Q: Which residue stands out at this site?

A: A tryptophan on a helix of the target, its broad ring lying near a valine and a phenylalanine. The target is a 4Fe-4S Wbl-type domain-containing protein from Aquamicrobium defluvii, or possibly one domain of it. All structures and binding changes here are computed, not measured in a lab.

Q: The target sequence is: MFPVRRWPLTDLVWRQFETFDLVMELARVDMACAARMDGGKAMAEARRTCLHCQVRERCRSLLARGAHPGEVMAICPNAHFFAQCARMKDHGSAAPDGPR

The starting design, a 78-residue minibinder, is: DEFKEAIRYDKKELRKAAEKIMKKLDAGKKSKISEDEKLNFDQASISLEKLAKKSGGPSEEVKKLLELAKPIYEIIGQ

The two are predicted to dock like this:
């Protein structure tokens, strides 16, 4: 599933955006919320921040080890953005609706 | 569509980035396309493709835009 685009920086961008997605999954970010914020601009800016991240290798190492979300968020330059879209305050989000 | 706003923004950004590069190419100024301009184009294209996949696949409009990006990749990736 590789595009015909074999530009030297393309592999770097793909890796960083996969890392970005993994961090959002780890942090339980509401993807719909993140995608709608500021008309889509907020997520695009967050992606650019991740692309230029100075700790990308350390971040990927933590993800590969299955590190706790707190460890990743401690070094992630997008931690504030992800916190705005995460359900960190919803400790009761595991309370299901009645059966149906 | 949950990703509609982000896809719309990425379409706009890809178009702007591509037009900026094409303007320099049309003026014979390939050597003046900065690495930042190339990176911005590349990240917009990849972001749009990834979002479209999450949204159930690219629309015809998104497919056309990604196809128009391919010649630019060939030129700037040399």
């Amino acid at each position: 599933m590789f595009p015909v685009r074999r530009w030297p920086l393309t592999d770097l961008v793909w890796r960083q955006f996969e890392t970005f997605d993994l961090v959002m999954e780890l942090a339980r970010v509401d993807m719909a919320c993140a995608a709608r914020m500021d008309g889509g601009k907020a997520m695009a800016e967050a992606r650019r921040t991740c692309l230029h991240c100075q700790v990308r290798e350390r971040c990927r190492s933590l993800l590969a080890r299955g590190a706790h979300p707190g460890e990743v968020m401690a070094i992630c330059p997008n931690a504030h953005f992800f916190a705005q879209c995460a359900r960190m305050k919803d400790h009761g989000s595991a309370a299901p609706d009645g059966p149906r | 569509d949950e990703f509609k706003e982000a896809i719309r923004y990425d379409k706009k950004e890809l178009r702007k980035a591509a037009e900026k590069i094409m303007k320099k190419l049309d003026a014979g100024k390939k050597s003046k396309i900065s690495e930042d301009e190339k990176l911005n184009f590349d990240q917009a294209s990849i972001s749009l493709e990834k979002l479209a996949k999450k949204s159930g696949g690219p629309s015809e409009e998104v497919k056309k835009l990604l196809e128009l990006a391919k010649p630019i990749y060939e030129i700037i990736g040399q």

How do they meet?

A: In the model, binder helix 2 crosses that tryptophan, W14, and the target's V13 and F17. Binder helix 1 lies near target A35, and helix 3 reaches target R5 and W7.

Q: Where does the A6N variant land relative to the starting design, our running best?

A: Far below it in predicted binding. Binder A6 rests against target A35, and their backbones share a hydrogen bond. With asparagine, no reliable complex emerges, so this close approach may leave too little room for an amide.

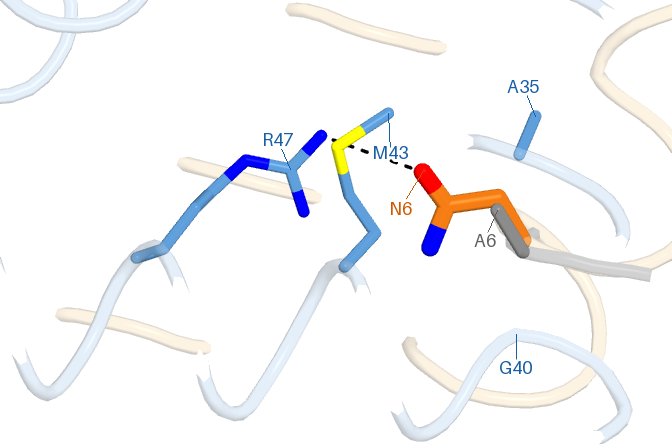
A6N near target A35, G40, M43 and R47, with the old side chain gray, the new one orange and target residues blue. Only one of the repeated predictions is pictured each time, with dashes for its possible hydrogen bonds; some don't hold up in repeat predictions, and the text doesn't count them.

Q: What would you expect A6T to do to binding?

A: Probably weaken it greatly. The model again cannot place the binder confidently. Even threonine's short branch may be too bulky beside target A35.

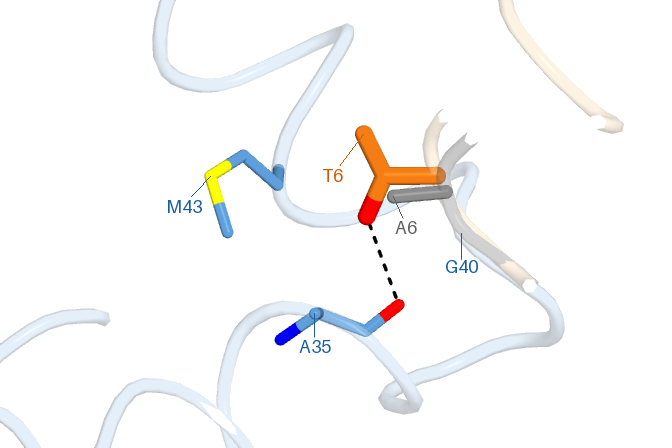
A6T beside target A35, G40 and M43.

Q: Is the binder improved by A6S, K53G and I76L together?

A: It appears not; predicted binding hardly changes. Serine keeps alanine's contacts and adds a hydrogen bond to the backbone of target A35, consistent with a spot for small side chains. Binder position 53 has no lasting contact either way, and L76 meets target W7 as isoleucine does.

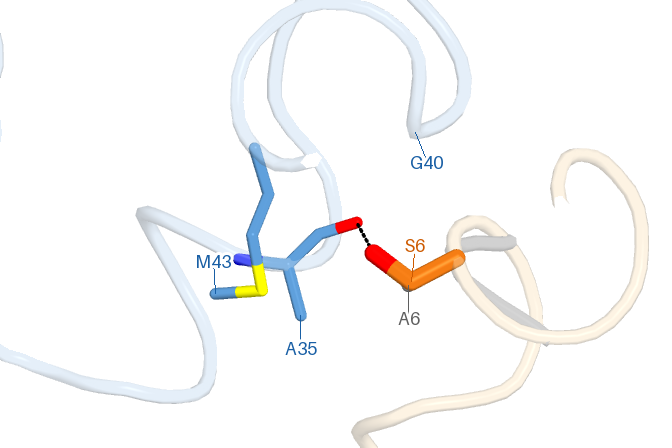
A6S with target A35, G40 and M43.

Q: Is the I46Y variant going to bind worse?

A: Yes, far worse by prediction. Binder I46 nestles against target V13, W14 and F17, a hydrophobic patch well suited to isoleucine. Tyrosine yields no dependable pose, perhaps because its ring and hydroxyl cannot fit there.

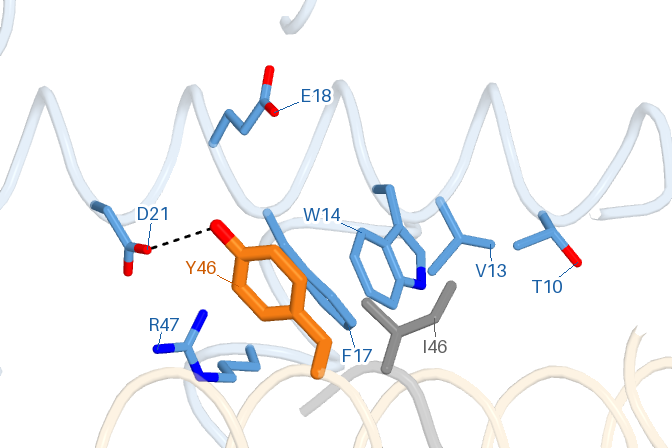
I46Y amid target residues including V13, W14 and F17.

Q: Suppose we introduce Y73R. What happens to binding?

A: Predicted binding stays put. In binder helix 3, tyrosine leans on target R5, whereas arginine touches T10. Binder Q43 also gains contact with target R48 and a hydrogen bond to the A44 backbone, with no net benefit.

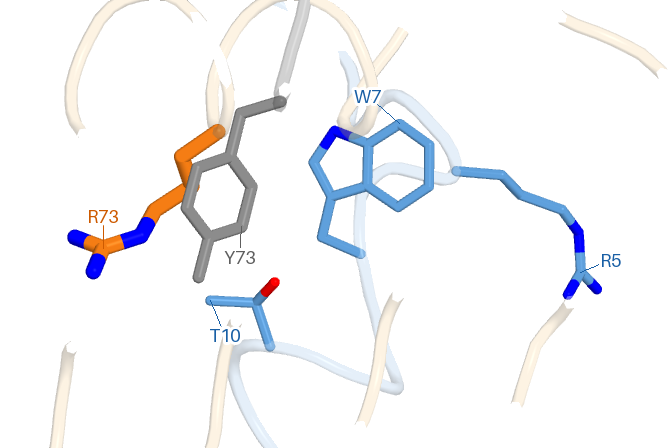
Y73R near target R5, W7 and T10.

Q: Where does a variant with E13D, Q43L and S47A land?

A: Far below the running best, the model predicts. Binder E13 only grazes target R48, but Q43 lies against target F17 and L51, and S47 hydrogen-bonds to target R47. Alanine cannot make that bond, but with no trustworthy pose, the cause remains open.

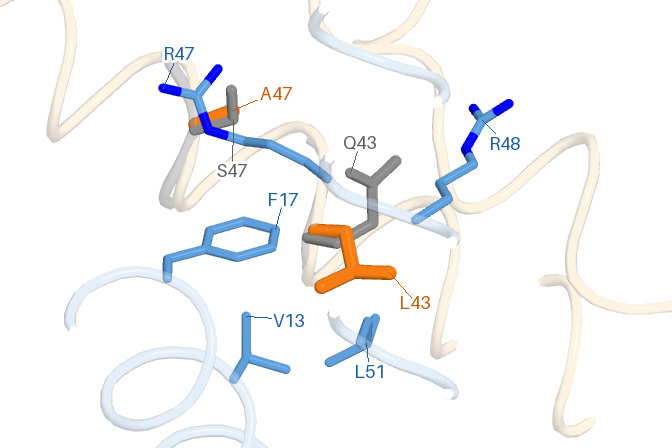
Q43L and S47A, overlaid on the earlier design's pose, near target F17, R47 and L51.

Q: What would you expect from Y9F, D42S and I46T?

A: Probably weaker binding. Binder F9 keeps tyrosine's contacts with target G40, K41 and A44. Binder S42 touches target L9, giving up aspartate's contact with W7 and hydrogen bond to T10, and binder K38 also leaves W7. T46 still meets the hydrophobic patch but is more polar than isoleucine. Any of these could contribute.

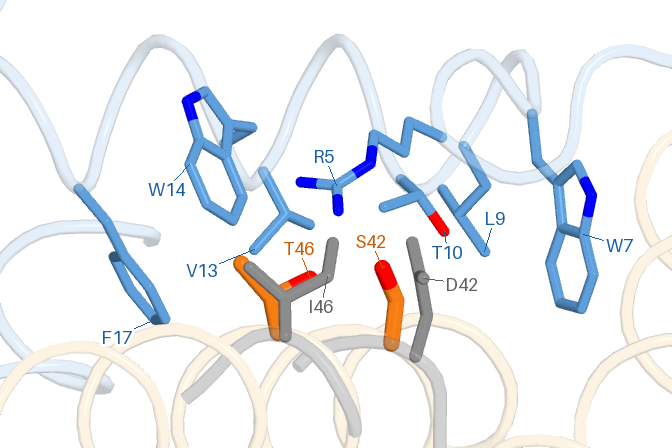
I46T and D42S with target residues including L9, T10, V13, W14 and F17.

Q: Do K38Y, I46F and Y73W improve the binder?

A: It appears not; predicted binding worsens sharply, with no convincing complex. Rings replace the binder's K38, beside target W7, and I46, while the ring beside target R5 grows. Crowding at 46 would echo I46Y, but this variant cannot isolate it.

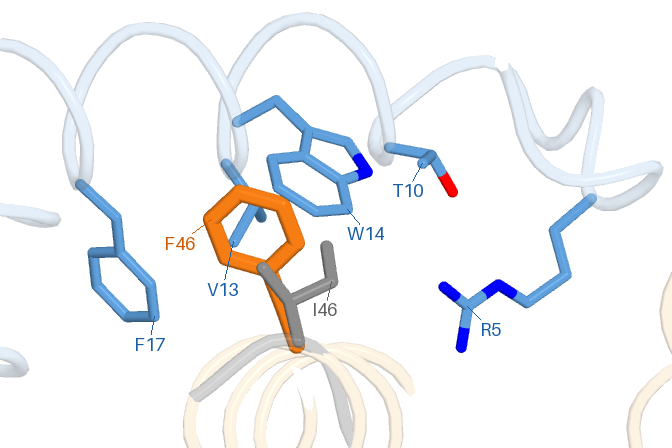
I46F, overlaid on the earlier design's pose, near target V13, W14 and F17.

Q: Is a variant with E5W, L39Q and L51E going to bind worse?

A: Yes, much worse in the prediction, which settles on no pose. Binder E5 lies against target R36 and G39, binder L39 against target L51, and the binder's own L51 brushes target R47. Added bulk or the loss of either leucine could be responsible.

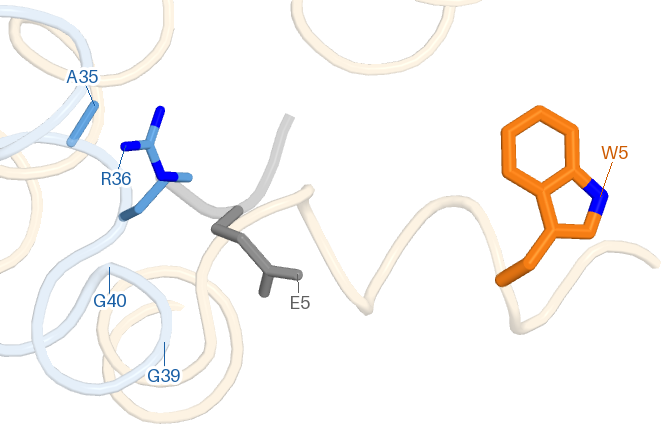
E5W, overlaid on the earlier design's pose, near target R36 and G39.

Q: What happens if we introduce E35D, Q43S and S47K?

A: Predicted binding decreases steeply, and the binder's placement becomes uncertain. Binder E35 only skims target L9. Serine at 43 would have less reach toward target F17 and L51, and lysine at 47 would put a positive charge by target R47. Both are plausible costs, neither tested alone.

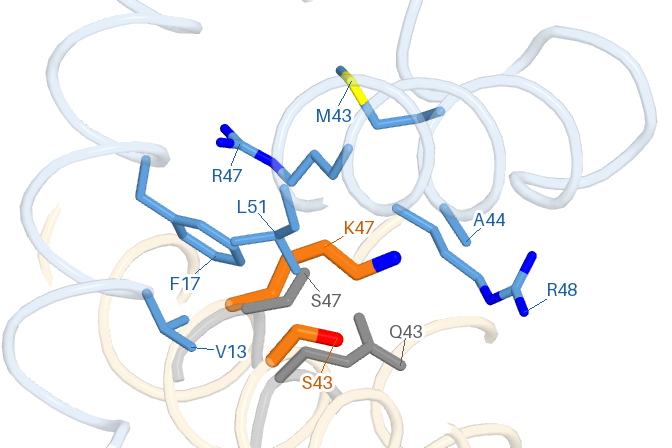
Q43S and S47K near target residues including F17, R47 and L51.

Q: Where does the L51V variant land?

A: Below the running best in predicted binding. Leucine and valine both barely reach target R47, so the contacts do not explain it. Valine's poorer fit in helices might unsettle binder helix 2.

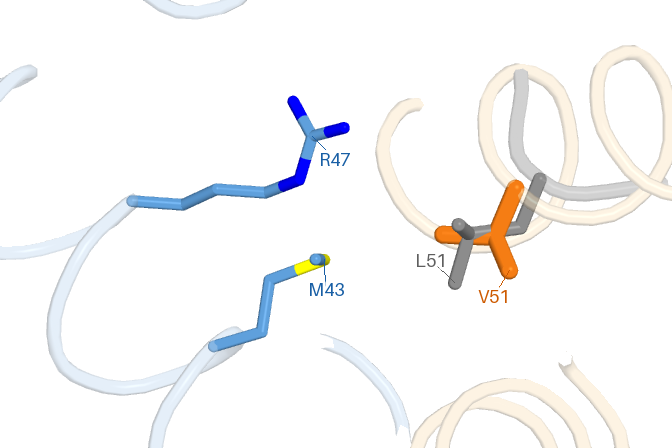
Binder L51V near target M43 and R47.

Q: What would you expect E35R, K38R and E49R to do?

A: Probably weaken binding severely; no credible pose remains. Binder E35 and K38 sit by target L9 and W7 respectively, while E49 touches target W14 and forms a salt bridge with R5. Reversing that charge could cause repulsion, though all three mutations are suspects.

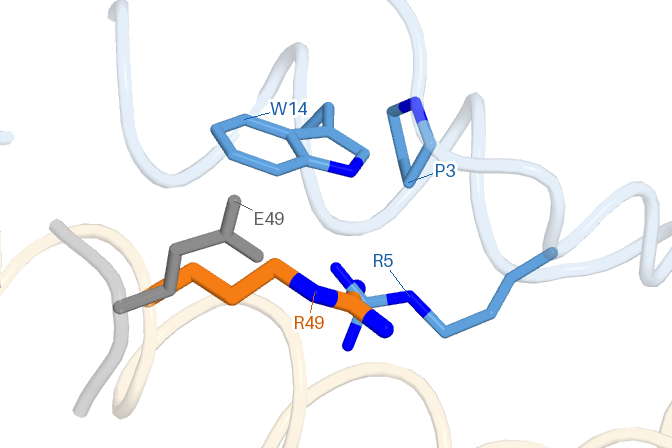
E49R, overlaid on the earlier design's pose, near target P3, R5 and W14.

Q: Is the binder improved by D42I, K54L and G77D?

A: It appears so, with a large predicted gain, and this becomes the running best. At binder 42, isoleucine trades aspartate's W7 contact and T10 hydrogen bond for packing against target L9, T10 and V13. Binder G77 hardly reaches target W7, but D77 contacts W7 and L9, hydrogen-bonding to T10 and the backbone of L9 and T10. Binder L54 keeps target M31 but loses lysine's salt bridge to D21, and binder K38 shifts from W7 to L9.

Hydrophobic packing at 42 and a carboxylate taking over the polar role at 77 may complement each other, but the credit cannot be divided.

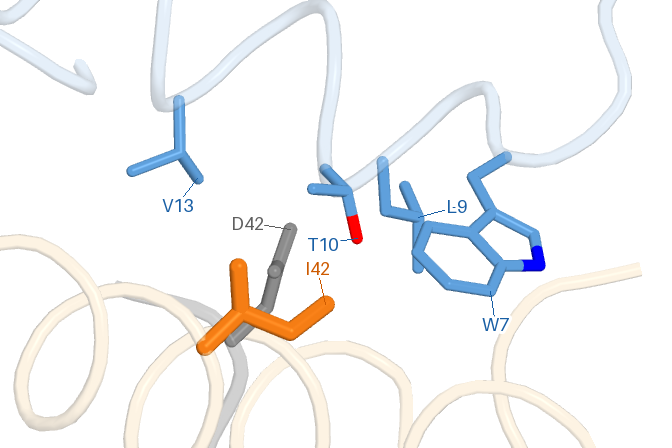
D42I with target W7, L9, T10 and V13.

Q: On that background, is the Y73K variant going to bind worse?

A: No, it is predicted to bind better and becomes the running best. Binder Y73 now rests on target T10, which lysine scarcely touches, while binder Q43 gains contact with target V13. Removing the ring may let the helices settle, but that is tentative, since Y73R makes no difference on the starting background.

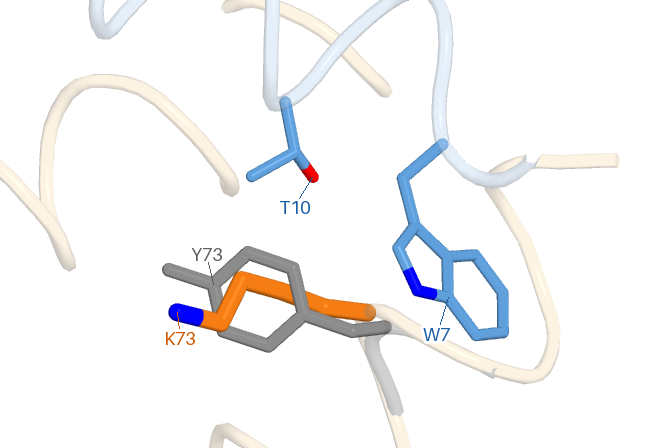
Y73K near target W7 and T10.

Q: What happens if we add F3Y?

A: Predicted binding holds steady. In the binder's opening loop, both rings lie against target M31 and A35. Tyrosine also meets A32, with no evident benefit.

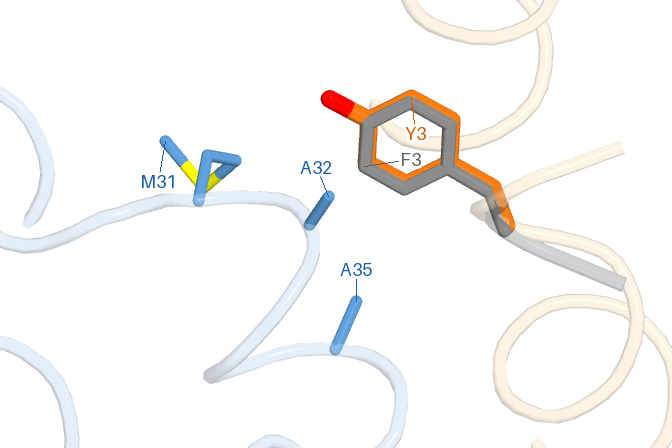
F3Y beside target M31, A32 and A35.

Q: Where does the D36L variant land?

A: On par with the running best, by prediction. Either side chain only brushes target H52, so this binder position seems peripheral. A new contact between binder Q43 and target R48 brings no gain.

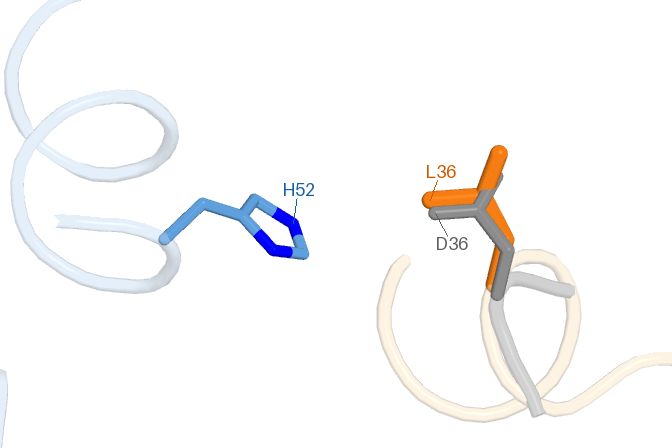
D36L near target H52.

Q: What would you expect E5D to do to binding?

A: Probably nothing. The shorter binder side chain keeps its negative charge and its contact with target G39.

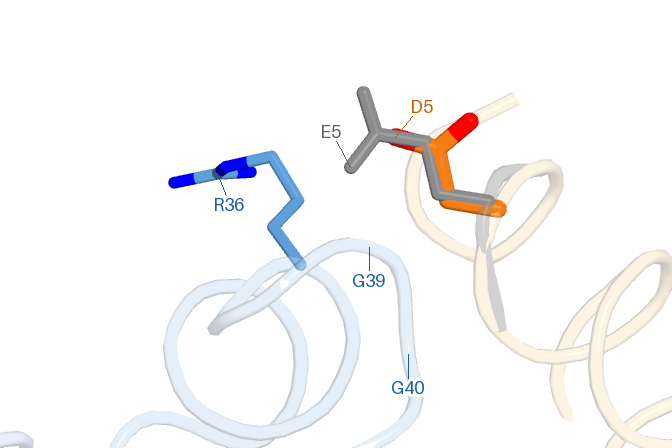
E5D near target R36, G39 and G40.

Q: Which design is best overall?

A: The one carrying D42I, K54L, G77D and Y73K, with a confidently modelled interface and far better predicted binding than the start.

Its sequence is: DEFKEAIRYDKKELRKAAEKIMKKLDAGKKSKISEDEKLNFIQASISLEKLAKLSGGPSEEVKKLLELAKPIKEIIDQ

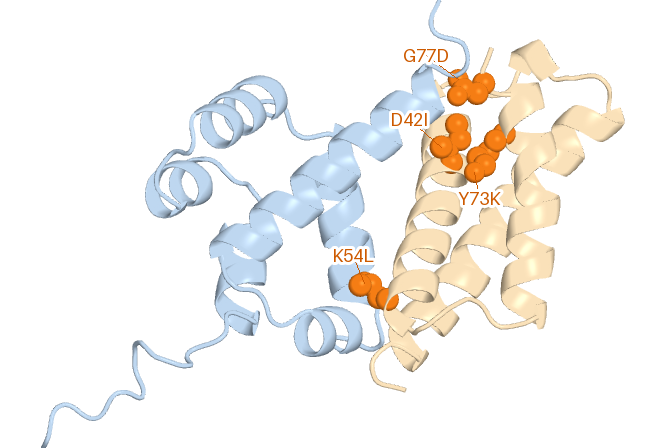
The final complex, with the target pale blue, the binder pale orange and side chains that differ from the start as orange spheres.

Q: What does this target want from a binder?

A: The predictions favor a hydrophobic core on binder helix 2, with isoleucines at 42 and 46 covering target L9, V13, W14 and F17. Around it, the best design has binder D77 hydrogen-bonding to target L9 and T10, N40 to target R48, and K50 pairing with target D21. Binder Q43 adds packing, as do the rings at 3 and 9.

They also favor alanine at binder 6, with serine apparently tolerated, leucine over valine at 51, and lysine over tyrosine at 73 in this background. They argue against asparagine or threonine at 6 and tyrosine at 46. With less certainty, since the evidence comes from combined mutations, they discourage other rings at 46 and positive charges at 47 and 49, near the target's arginines.